# Shaping a nanobody against phosphoribosyl-AMP cyclohydrolase

The target is phosphoribosyl-AMP cyclohydrolase, an enzyme of histidine biosynthesis.

Target sequence: MSGLDPAIAARLKRNADGLVAAIAQQRGTGEVLMMAWMDDEALHRTLTTRRATYFSRSRQQYWVKGETSGHTQQVHDVRLDCDGDTILLVVDQQGAACHTGDRTCFDADALLPADS

Starting nanobody sequence: EVQLVESGGGLVQPGGSLRLSCAASGFEFRYYQLSWVRQAPGKGLEWIGRIGARGNIKYNPSLESLVTISRDNSKNTLYLQMNSLRAEDTATYYCARGAEYDDPGYDYDDLAVWGQGTTVTVSS

The predicted pose of the binder on its target:
């Protein structure tokens, strides 16, 4: 049972597993850091603690970004997209967002080179 | 302090049933995956199954018809129901909690917190 505000919960369009996508964006620069998944409880914990909290599908458990590594995501703004199926987190990212050591999870594998 | 304490073991006759409990403390129980693992005397560890934070259950296919895993988040307790017990089910039974991780691309498979175990003996 989640403590998520019912007015917020009513706006979410969840996938078949009860999850919504969440995108973390660096405050100020707009840099897209990573994408993960939330259910109602992960969103509730994020909103009440301002610590980005996600649900892992593979591990079937919750996790707080940076709790062990120190590469935390302090949450300053939370927005829902127009369809209600994606959450934007505007965060202050400490250090690398990705386990590879890269600033973002999108840094390593270009499929189309940025300059054309 | 993070703790898991198993109970409910003992002597049971073949064909009998037993329910084991695992009491958790020191962490937010409802947020974690929990597992049961057993070790028969002189043998290696055998994974029984796990239950996710949202209730998704996966069993060792060889044991699935014999066991049921459940959790009660209001009591911070994990359960293992065993039925139709046989001599080969004699073992020490452990509960374990999934390890913490905090990076989206890193995948690890370790169980990080273990209980002391409770012994089940199936004997006539």
């Amino acid at each position: 049972m989640s403590g998520l505000d019912p007015a917020i919960a009513a706006r979410l369009k969840r996938n078949a597993d009860g999850l919504v996508a969440a995108i973390a964006q660096q405050r100020g620069t707009g840099e897209v850091l990573m994408m993960a998944w939330m259910d109602d409880e992960a969103l509730h914990r994020t909103l009440t603690t301002r610590r980005a909290t996600y649900f892992s599908r593979s591990r079937q458990q919750y996790w707080v970004k940076g709790e062990t590594s120190g590469h935390t995501q302090q949450v300053h703004d939370v927005r829902l997209d127009c369809d209600g199926d994606t959450i934007l987190l505007v965060v202050d990212q400490q250090g690398a967002a990705c386990h590879t050591g890269d600033r973002t999870c999108f840094d390593a594998d270009a499929l189309l080179p940025a300059d054309s | 302090e993070v703790q898991l304490v198993e109970s409910g073991g003992g002597l049971v006759q073949p064909g009998g049933s037993l329910r084991l409990s695992c009491a958790a403390s020191g962490f937010e129980f409802r947020y974690y995956q929990l597992s049961w693992v057993r070790q028969a005397p002189g043998k290696g560890l055998e994974w029984i199954g796990r239950i996710g934070a949202r209730g998704n259950i996966k069993y060792n296919p060889s044991l699935e018809s014999l066991v049921t895993i459940s959790r009660d988040n209001s009591k911070n307790t994990l359960y293992l129901q065993m039925n139709s017990l046989r001599a080969e089910d004699t073992a020490t039974y452990y509960c374990a909690r999934g390890a913490e991780y905090d990076d989206p691309g890193y995948d690890y498979d370790d169980l990080a917190v273990w209980g002391q175990g409770t012994t089940v003996t199936v004997s006539s």

The site centres on a target strand running from Q60 to V64, with R59 just before it and a loop from K65 to S69 just after. The nanobody's CDR1 reaches the strand and a target helix bearing E41 and R45. CDR2 meets target Q60 and a patch around D39 and F55, while CDR3 extends from target R59 to the loop and H99.

Nothing here is measured in a laboratory: structures and outcomes alike are computed predictions. Residues are numbered sequentially along each chain, not by an antibody scheme. Every change is in the binder, and each design is compared with its parent, the best design so far.

## 1. Y101G + G105S

With Y101G + G105S in CDR3, the design is expected to bind about as well as the parent, so the starting sequence stays. Binder Y101 hydrogen-bonds to target S56 and rests against R59, whereas glycine only grazes the surface. Binder position 105 goes from brushing target H99 to having no stable contact. The tyrosine appears dispensable in this setting, although the paired changes could mask each other.

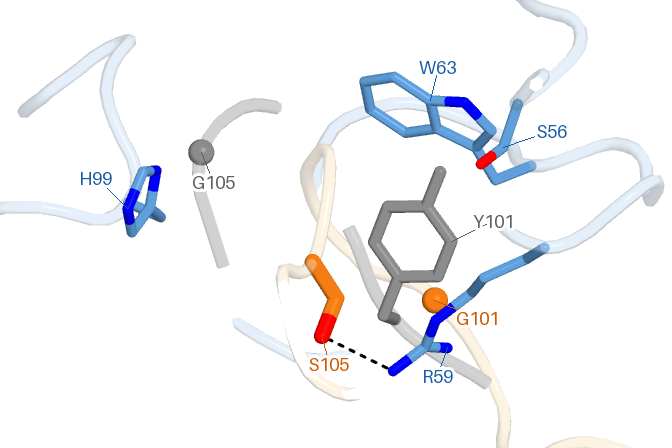
Y101G + G105S near target S56, R59, W63 and H99, with old side chains gray, new ones orange and target residues blue. Only one of the repeated predictions is pictured each time, with dashes for its possible hydrogen bonds; some don't hold up in repeat predictions, and the text doesn't count them.

## 2. G52H

G52H, in CDR2, is expected to give a much weaker binder. The parent's glycine lies just within reach of target Q60, and with histidine no reliable binding arrangement emerges. Glycine has no side chain, so a likely explanation is that a ring cannot fit this close to the strand.

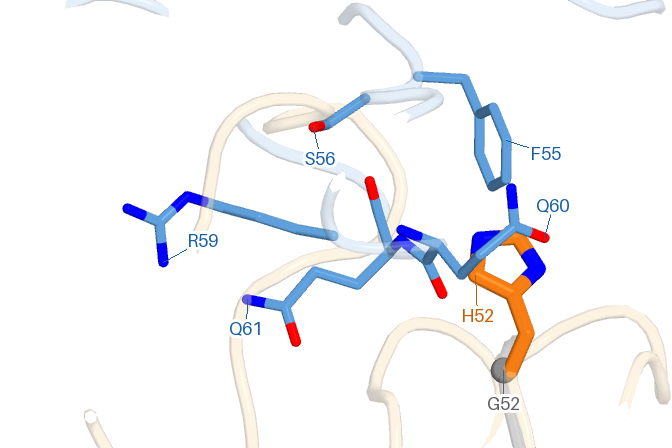
G52H laid onto the parent's pose, near target F55, S56, R59, Q60 and Q61.

## 3. P104L

The CDR3 change P104L leaves predicted binding about level and is not kept. Proline lies against target M34, W63 and C105, while leucine leans on target H99 instead. Nearby, binder D102 loses its contacts with target K65 and G66, but binder E100 is no longer close to the like charge of target E67. These gains and losses may cancel.

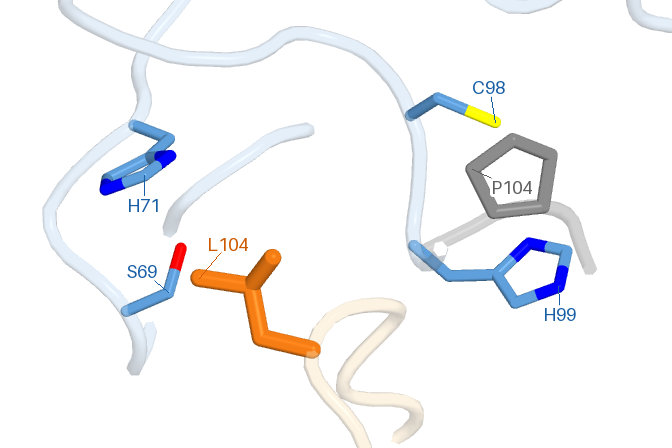
P104L with the parent laid onto the new pose, near target S69, H71, C98 and H99.

## 4. Y31V

A much weaker binder is expected from Y31V in CDR1. Tyrosine hydrogen-bonds to target E41, fits against E41, R45 and Y62, and pairs its backbone with that of target Y62. The valine design cannot be placed on the target with confidence. A short, branched side chain probably fails to span helix and strand as the ring does.

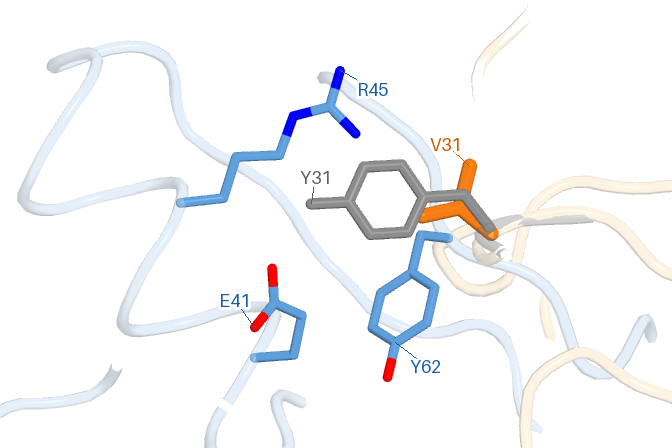
Y31V laid onto the parent's pose, beside target E41, R45 and Y62.

## 5. Y108D

The design carrying Y108D, late in CDR3, is expected to be a far weaker binder, and it yields no dependable pose. Binder Y108 hydrogen-bonds to target R59 through its backbone, which aspartate could also do, so the contacts do not explain the result. Perhaps the ring supports the fold of CDR3, or another negative charge disturbs this already acidic loop.

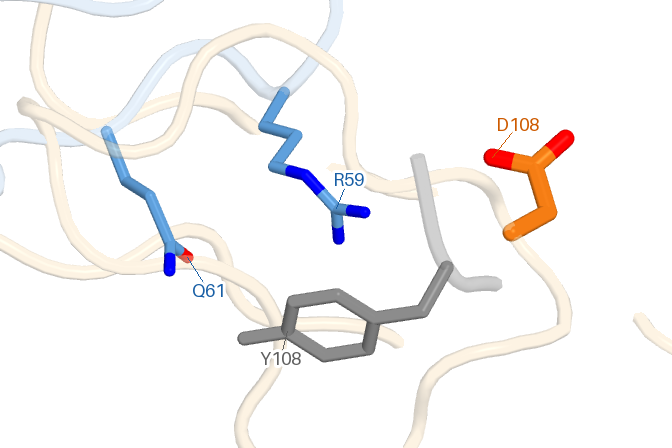
Y108D laid onto the parent's pose, beside target R59 and Q61.

## 6. D103G

D103G in CDR3 is expected to make a stronger binder, and this design becomes the parent. Aspartate forms a salt bridge with target K65 and touches H99, whereas glycine merely brushes target W63. Binder D102 also loses a hydrogen bond to target T68, and binder P104 leaves target M34 and W63.

These losses do not account for an improvement. Glycine allows backbone angles that other residues resist, so it may let the loop settle with less strain.

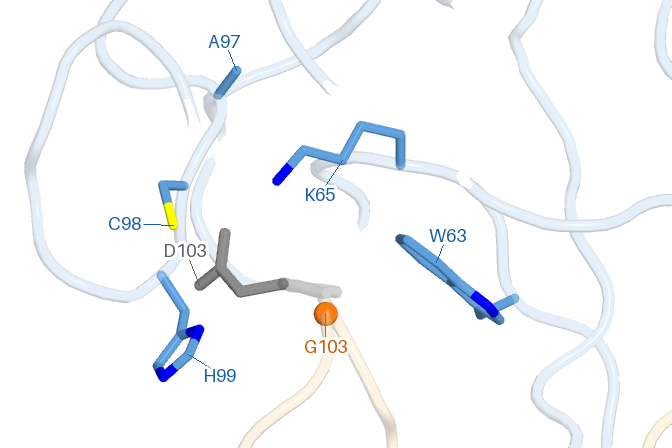
D103G among target W63, K65, A97, C98 and H99.

## 7. G98Y

With G98Y at the base of CDR3, the design is expected to be neither a stronger nor a weaker binder, and the parent stays. Glycine makes only glancing contact with target Q61, and tyrosine does little more with target R59 and Q61. There seems to be room for a ring here, but little for it to hold.

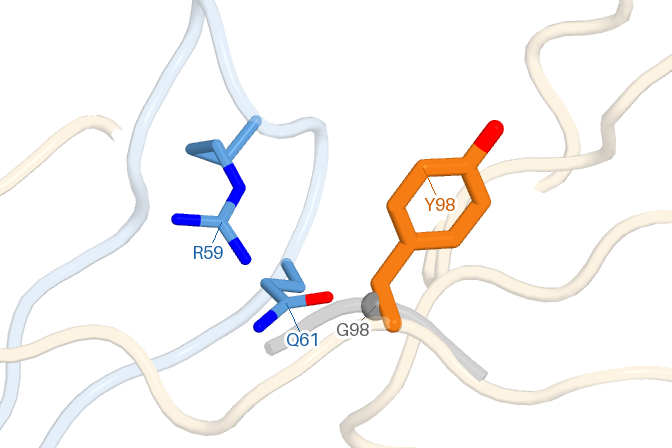
G98Y beside target R59 and Q61.

## 8. G52S

G52S in CDR2 gives what is expected to be a weaker binder. Serine presses against target Q60 and hydrogen-bonds to it. However, binder N56 loses its own contact with that residue, and binder Q33 loses its hydrogen bond to the backbone of target R59. Together with G52H, this suggests a tight space in which even a small side chain displaces its neighbours. A new hydrogen bond can cost more than it brings.

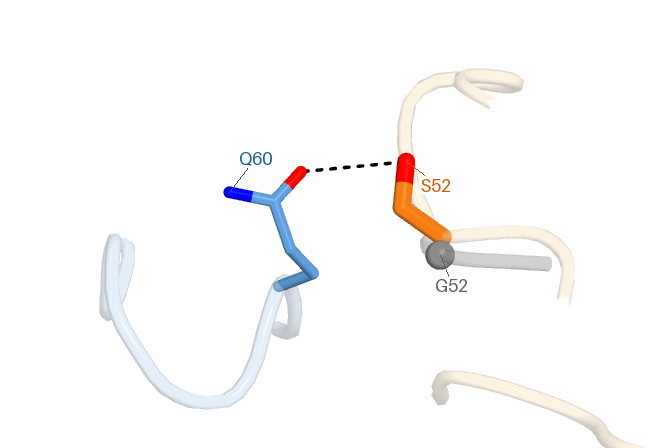
G52S beside target Q60.

## 9. R54A + P104L

Combining R54A in CDR2 with P104L in CDR3 is expected to produce a much weaker binder. Arginine forms a salt bridge with target D39, hydrogen-bonds to the backbone of D17, and lies along F55 and Y62. Alanine retains only the contact with target F55. At binder position 104, a backbone hydrogen bond to target H99 gives way to contact with target S69.

Losing arginine is the likelier cause, since its long, positive side chain suits this acidic and aromatic patch. P104L alone is neutral in design 3, but that parent differs, so the attribution remains an inference.

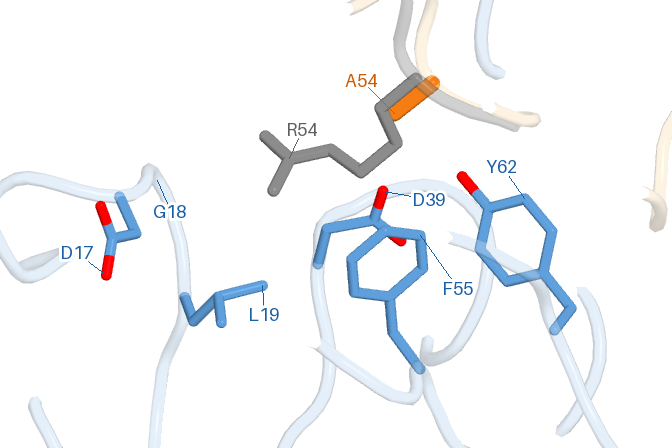
R54A among target D17, G18, L19, D39, F55 and Y62.

## 10. Y101M

Y101M in CDR3 is expected to give a comparable binder and is not carried forward. In the current parent, tyrosine rests on target S56, R59 and W63, and methionine covers the same residues. Elsewhere, binder P104 and Y108 gain contacts while binder D102 loses some. A flexible hydrophobic chain apparently serves this surface about as well as tyrosine.

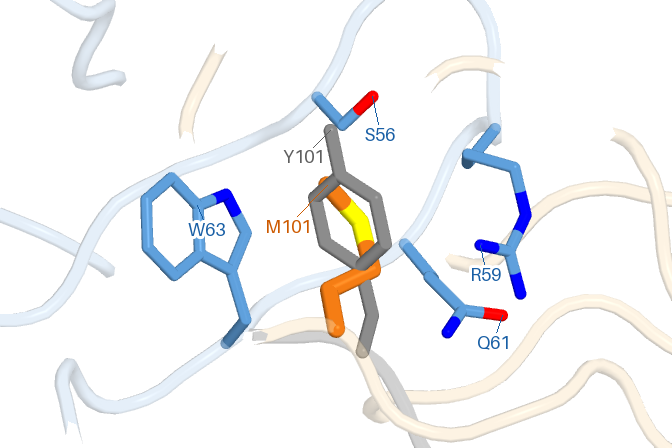
Y101M near target S56, R59, Q61 and W63.

## 11. E28Y

The CDR1 change E28Y is expected to make the nanobody a weaker binder. Glutamate forms a salt bridge with target R45, while tyrosine only skims target E41 and R45. Binder Y31 also loses its packing against that arginine. The charge pair may therefore both attract the helix and hold target R45 where the binder's ring can reach it.

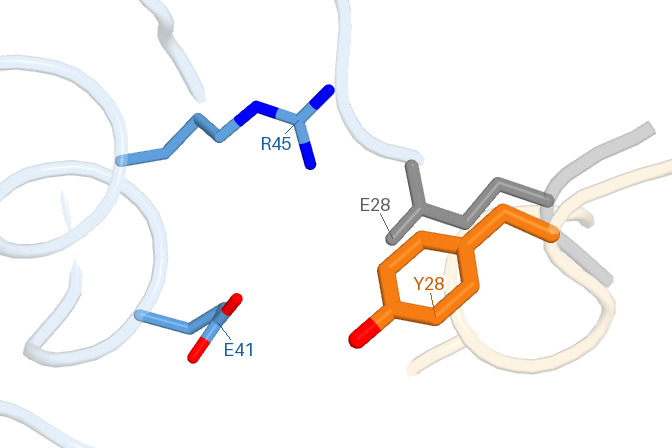
E28Y beside target E41 and R45.

## 12. Y101F + P104N

A stronger binder is expected from Y101F + P104N in CDR3, and both changes join D103G in the new parent. Phenylalanine stays against target R59 and W63 but gives up S56. Where proline offers a backbone hydrogen bond to target H99, asparagine hydrogen-bonds to target K65, H71 and the backbone of A96. Binder D102 gains a bond to target T68, and the backbone of binder G103 bonds to target K65.

Asparagine's amide both donates and accepts hydrogen bonds, which plausibly suits this polar patch. Neither change is tested alone, however, so the credit belongs to the pair.

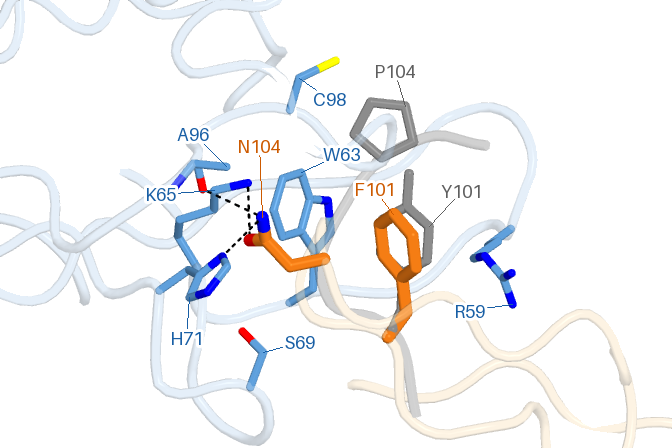
Y101F + P104N with the parent laid onto the new pose, near target R59, W63, K65, H71 and A96.

## 13. F101G

With F101G in CDR3, the design is expected to be a weaker binder. The ring's packing on target R59 and W63 dwindles to a light touch. Further along, binder D102 loses its hydrogen bonds to target T68, and binder N104 loses its bond to target H71.

Glycine at this position is tolerated in design 1, alongside G105S, so the value of a large side chain seems to depend on the surrounding loop. With binder G103 and N104 present, the ring may help position the polar contacts that follow it.

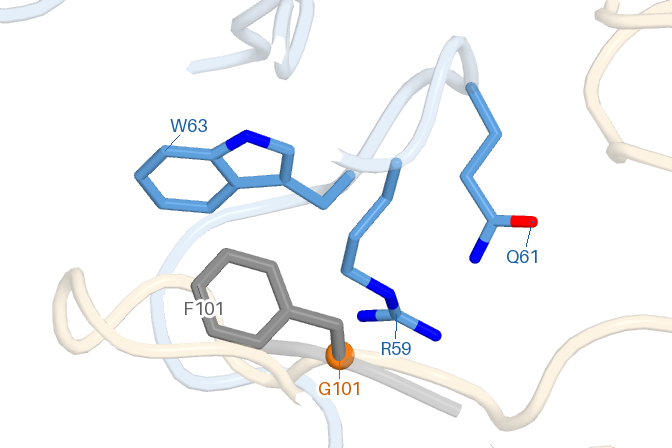
F101G near target R59, Q61 and W63.

## 14. Y31F

Predicted binding is essentially unchanged by Y31F in CDR1, so the parent keeps tyrosine. Removing the hydroxyl costs the hydrogen bonds to target E41 and R45, but the ring still lies against target R45 and Y62, and the backbone pairing survives. Set beside Y31V, this suggests that the ring matters much more than its hydroxyl.

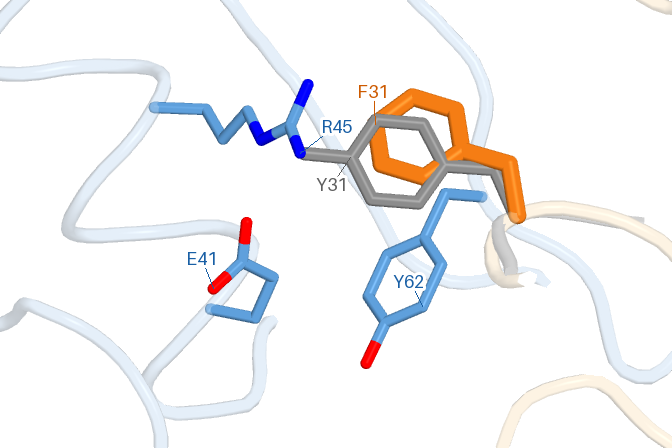
Y31F beside target E41, R45 and Y62.

## 15. Y32F

Y32F, at the next CDR1 position, is expected to yield a binder of similar strength and is not retained. Tyrosine only grazes target Q60 and Q61, and phenylalanine grazes the latter. The hydroxyl has no steady partner on the target, which probably explains why its removal matters little.

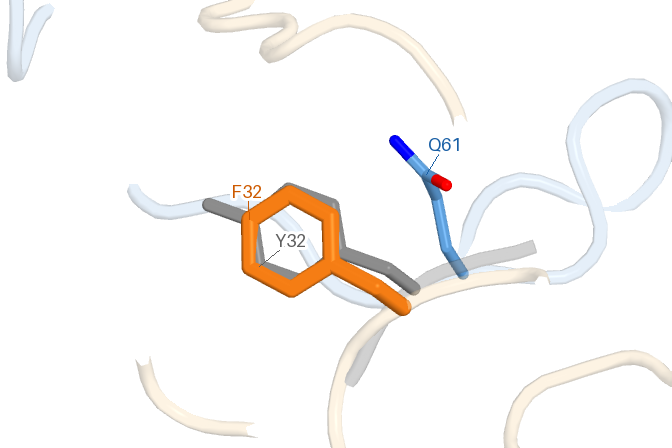
Y32F beside target Q61.

## 16. D102E

D102E in CDR3 is expected to result in a weaker binder. Aspartate hydrogen-bonds to the backbones and side chains of target T68 and S69, while its own backbone pairs with target G66. Glutamate still reaches those side chains and adds a salt bridge with target K65, but it loses the backbone pairing and the bonds to the T68 and S69 backbones. Binder G103 and N104 also lose their bonds to target K65, and N104 its bond to target H71.

The charge is the same, so length is the probable problem: an extra methylene seems to push a closely fitted network out of alignment.

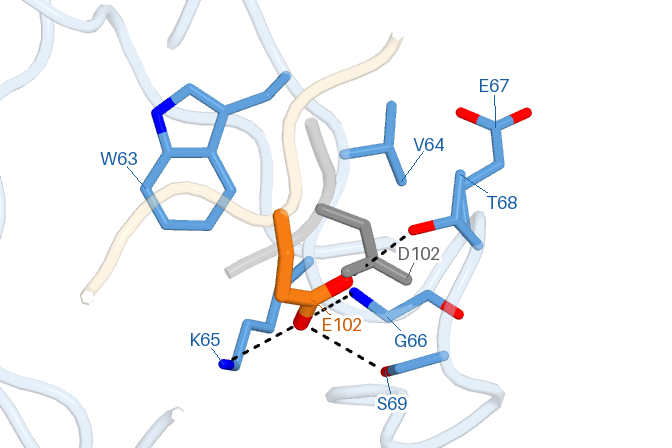
D102E along target residues W63 to S69.

## 17. A53L

A53L in CDR2 is expected to make a far weaker binder. Alanine pairs its backbone with target Q60 and tucks its methyl group against target Y62. With leucine, no trustworthy pose is found. Backbone pairing requires the chains to lie close together, and the larger side chain probably forces them apart.

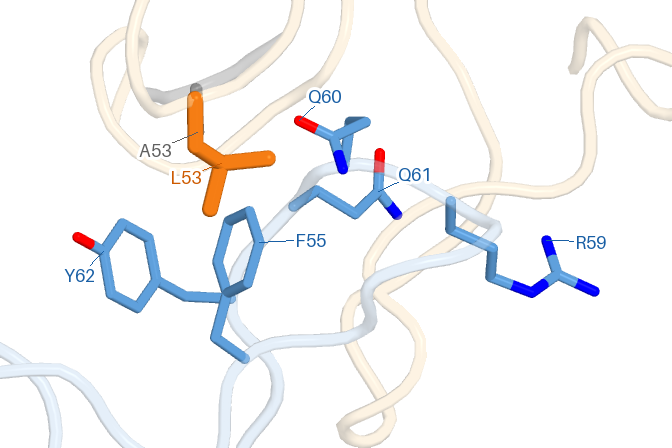
A53L laid onto the parent's pose, near target F55, R59, Q60, Q61 and Y62.

## What this target wants from a binder

The best design overall is design 12, which carries Y101F + D103G + P104N. It is expected to be a stronger binder than the starting nanobody, and its interface is predicted with confidence.

Final nanobody sequence: EVQLVESGGGLVQPGGSLRLSCAASGFEFRYYQLSWVRQAPGKGLEWIGRIGARGNIKYNPSLESLVTISRDNSKNTLYLQMNSLRAEDTATYYCARGAEFDGNGYDYDDLAVWGQGTTVTVSS

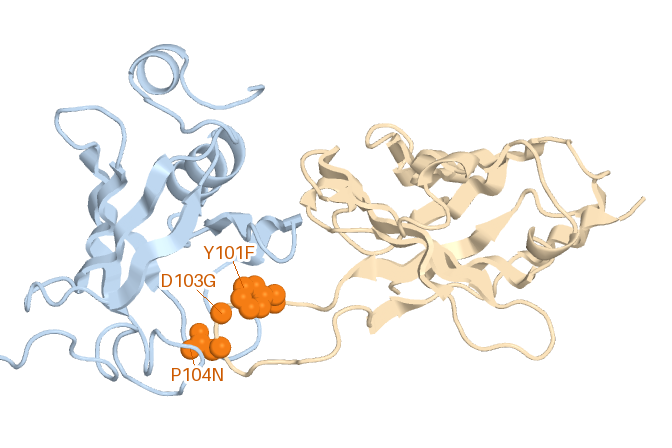
The whole final complex, with the target pale blue, the binder pale orange and the side chains that differ from the start as orange spheres.

At the target helix, the predictions favor complementary charges and a ring. Binder E28 pairs with target R45, and tyrosine or phenylalanine at binder position 31 spans target R45 and Y62. Binder R30 pairs with target E41, though no design tests its importance. Beside the strand, the predictions favor very small residues, binder G52 and A53. They probably also favor binder R54, which reaches target D39.

In CDR3, they favor the short acid D102 against the target's G66 to S69 loop, glycine at binder position 103, and the combination of hydrophobic F101 with polar N104. Binder Y108 is best retained, although its role is unclear.

The predictions argue against adding bulk at binder positions 52 and 53, giving up the charge at 28, lengthening the acid at 102 or placing aspartate at 108. They also disfavor replacing the ring with a small residue at binder position 31 or, in the final loop, at 101. Across this site, they favor the fit of a whole loop over any single added hydrogen bond or salt bridge.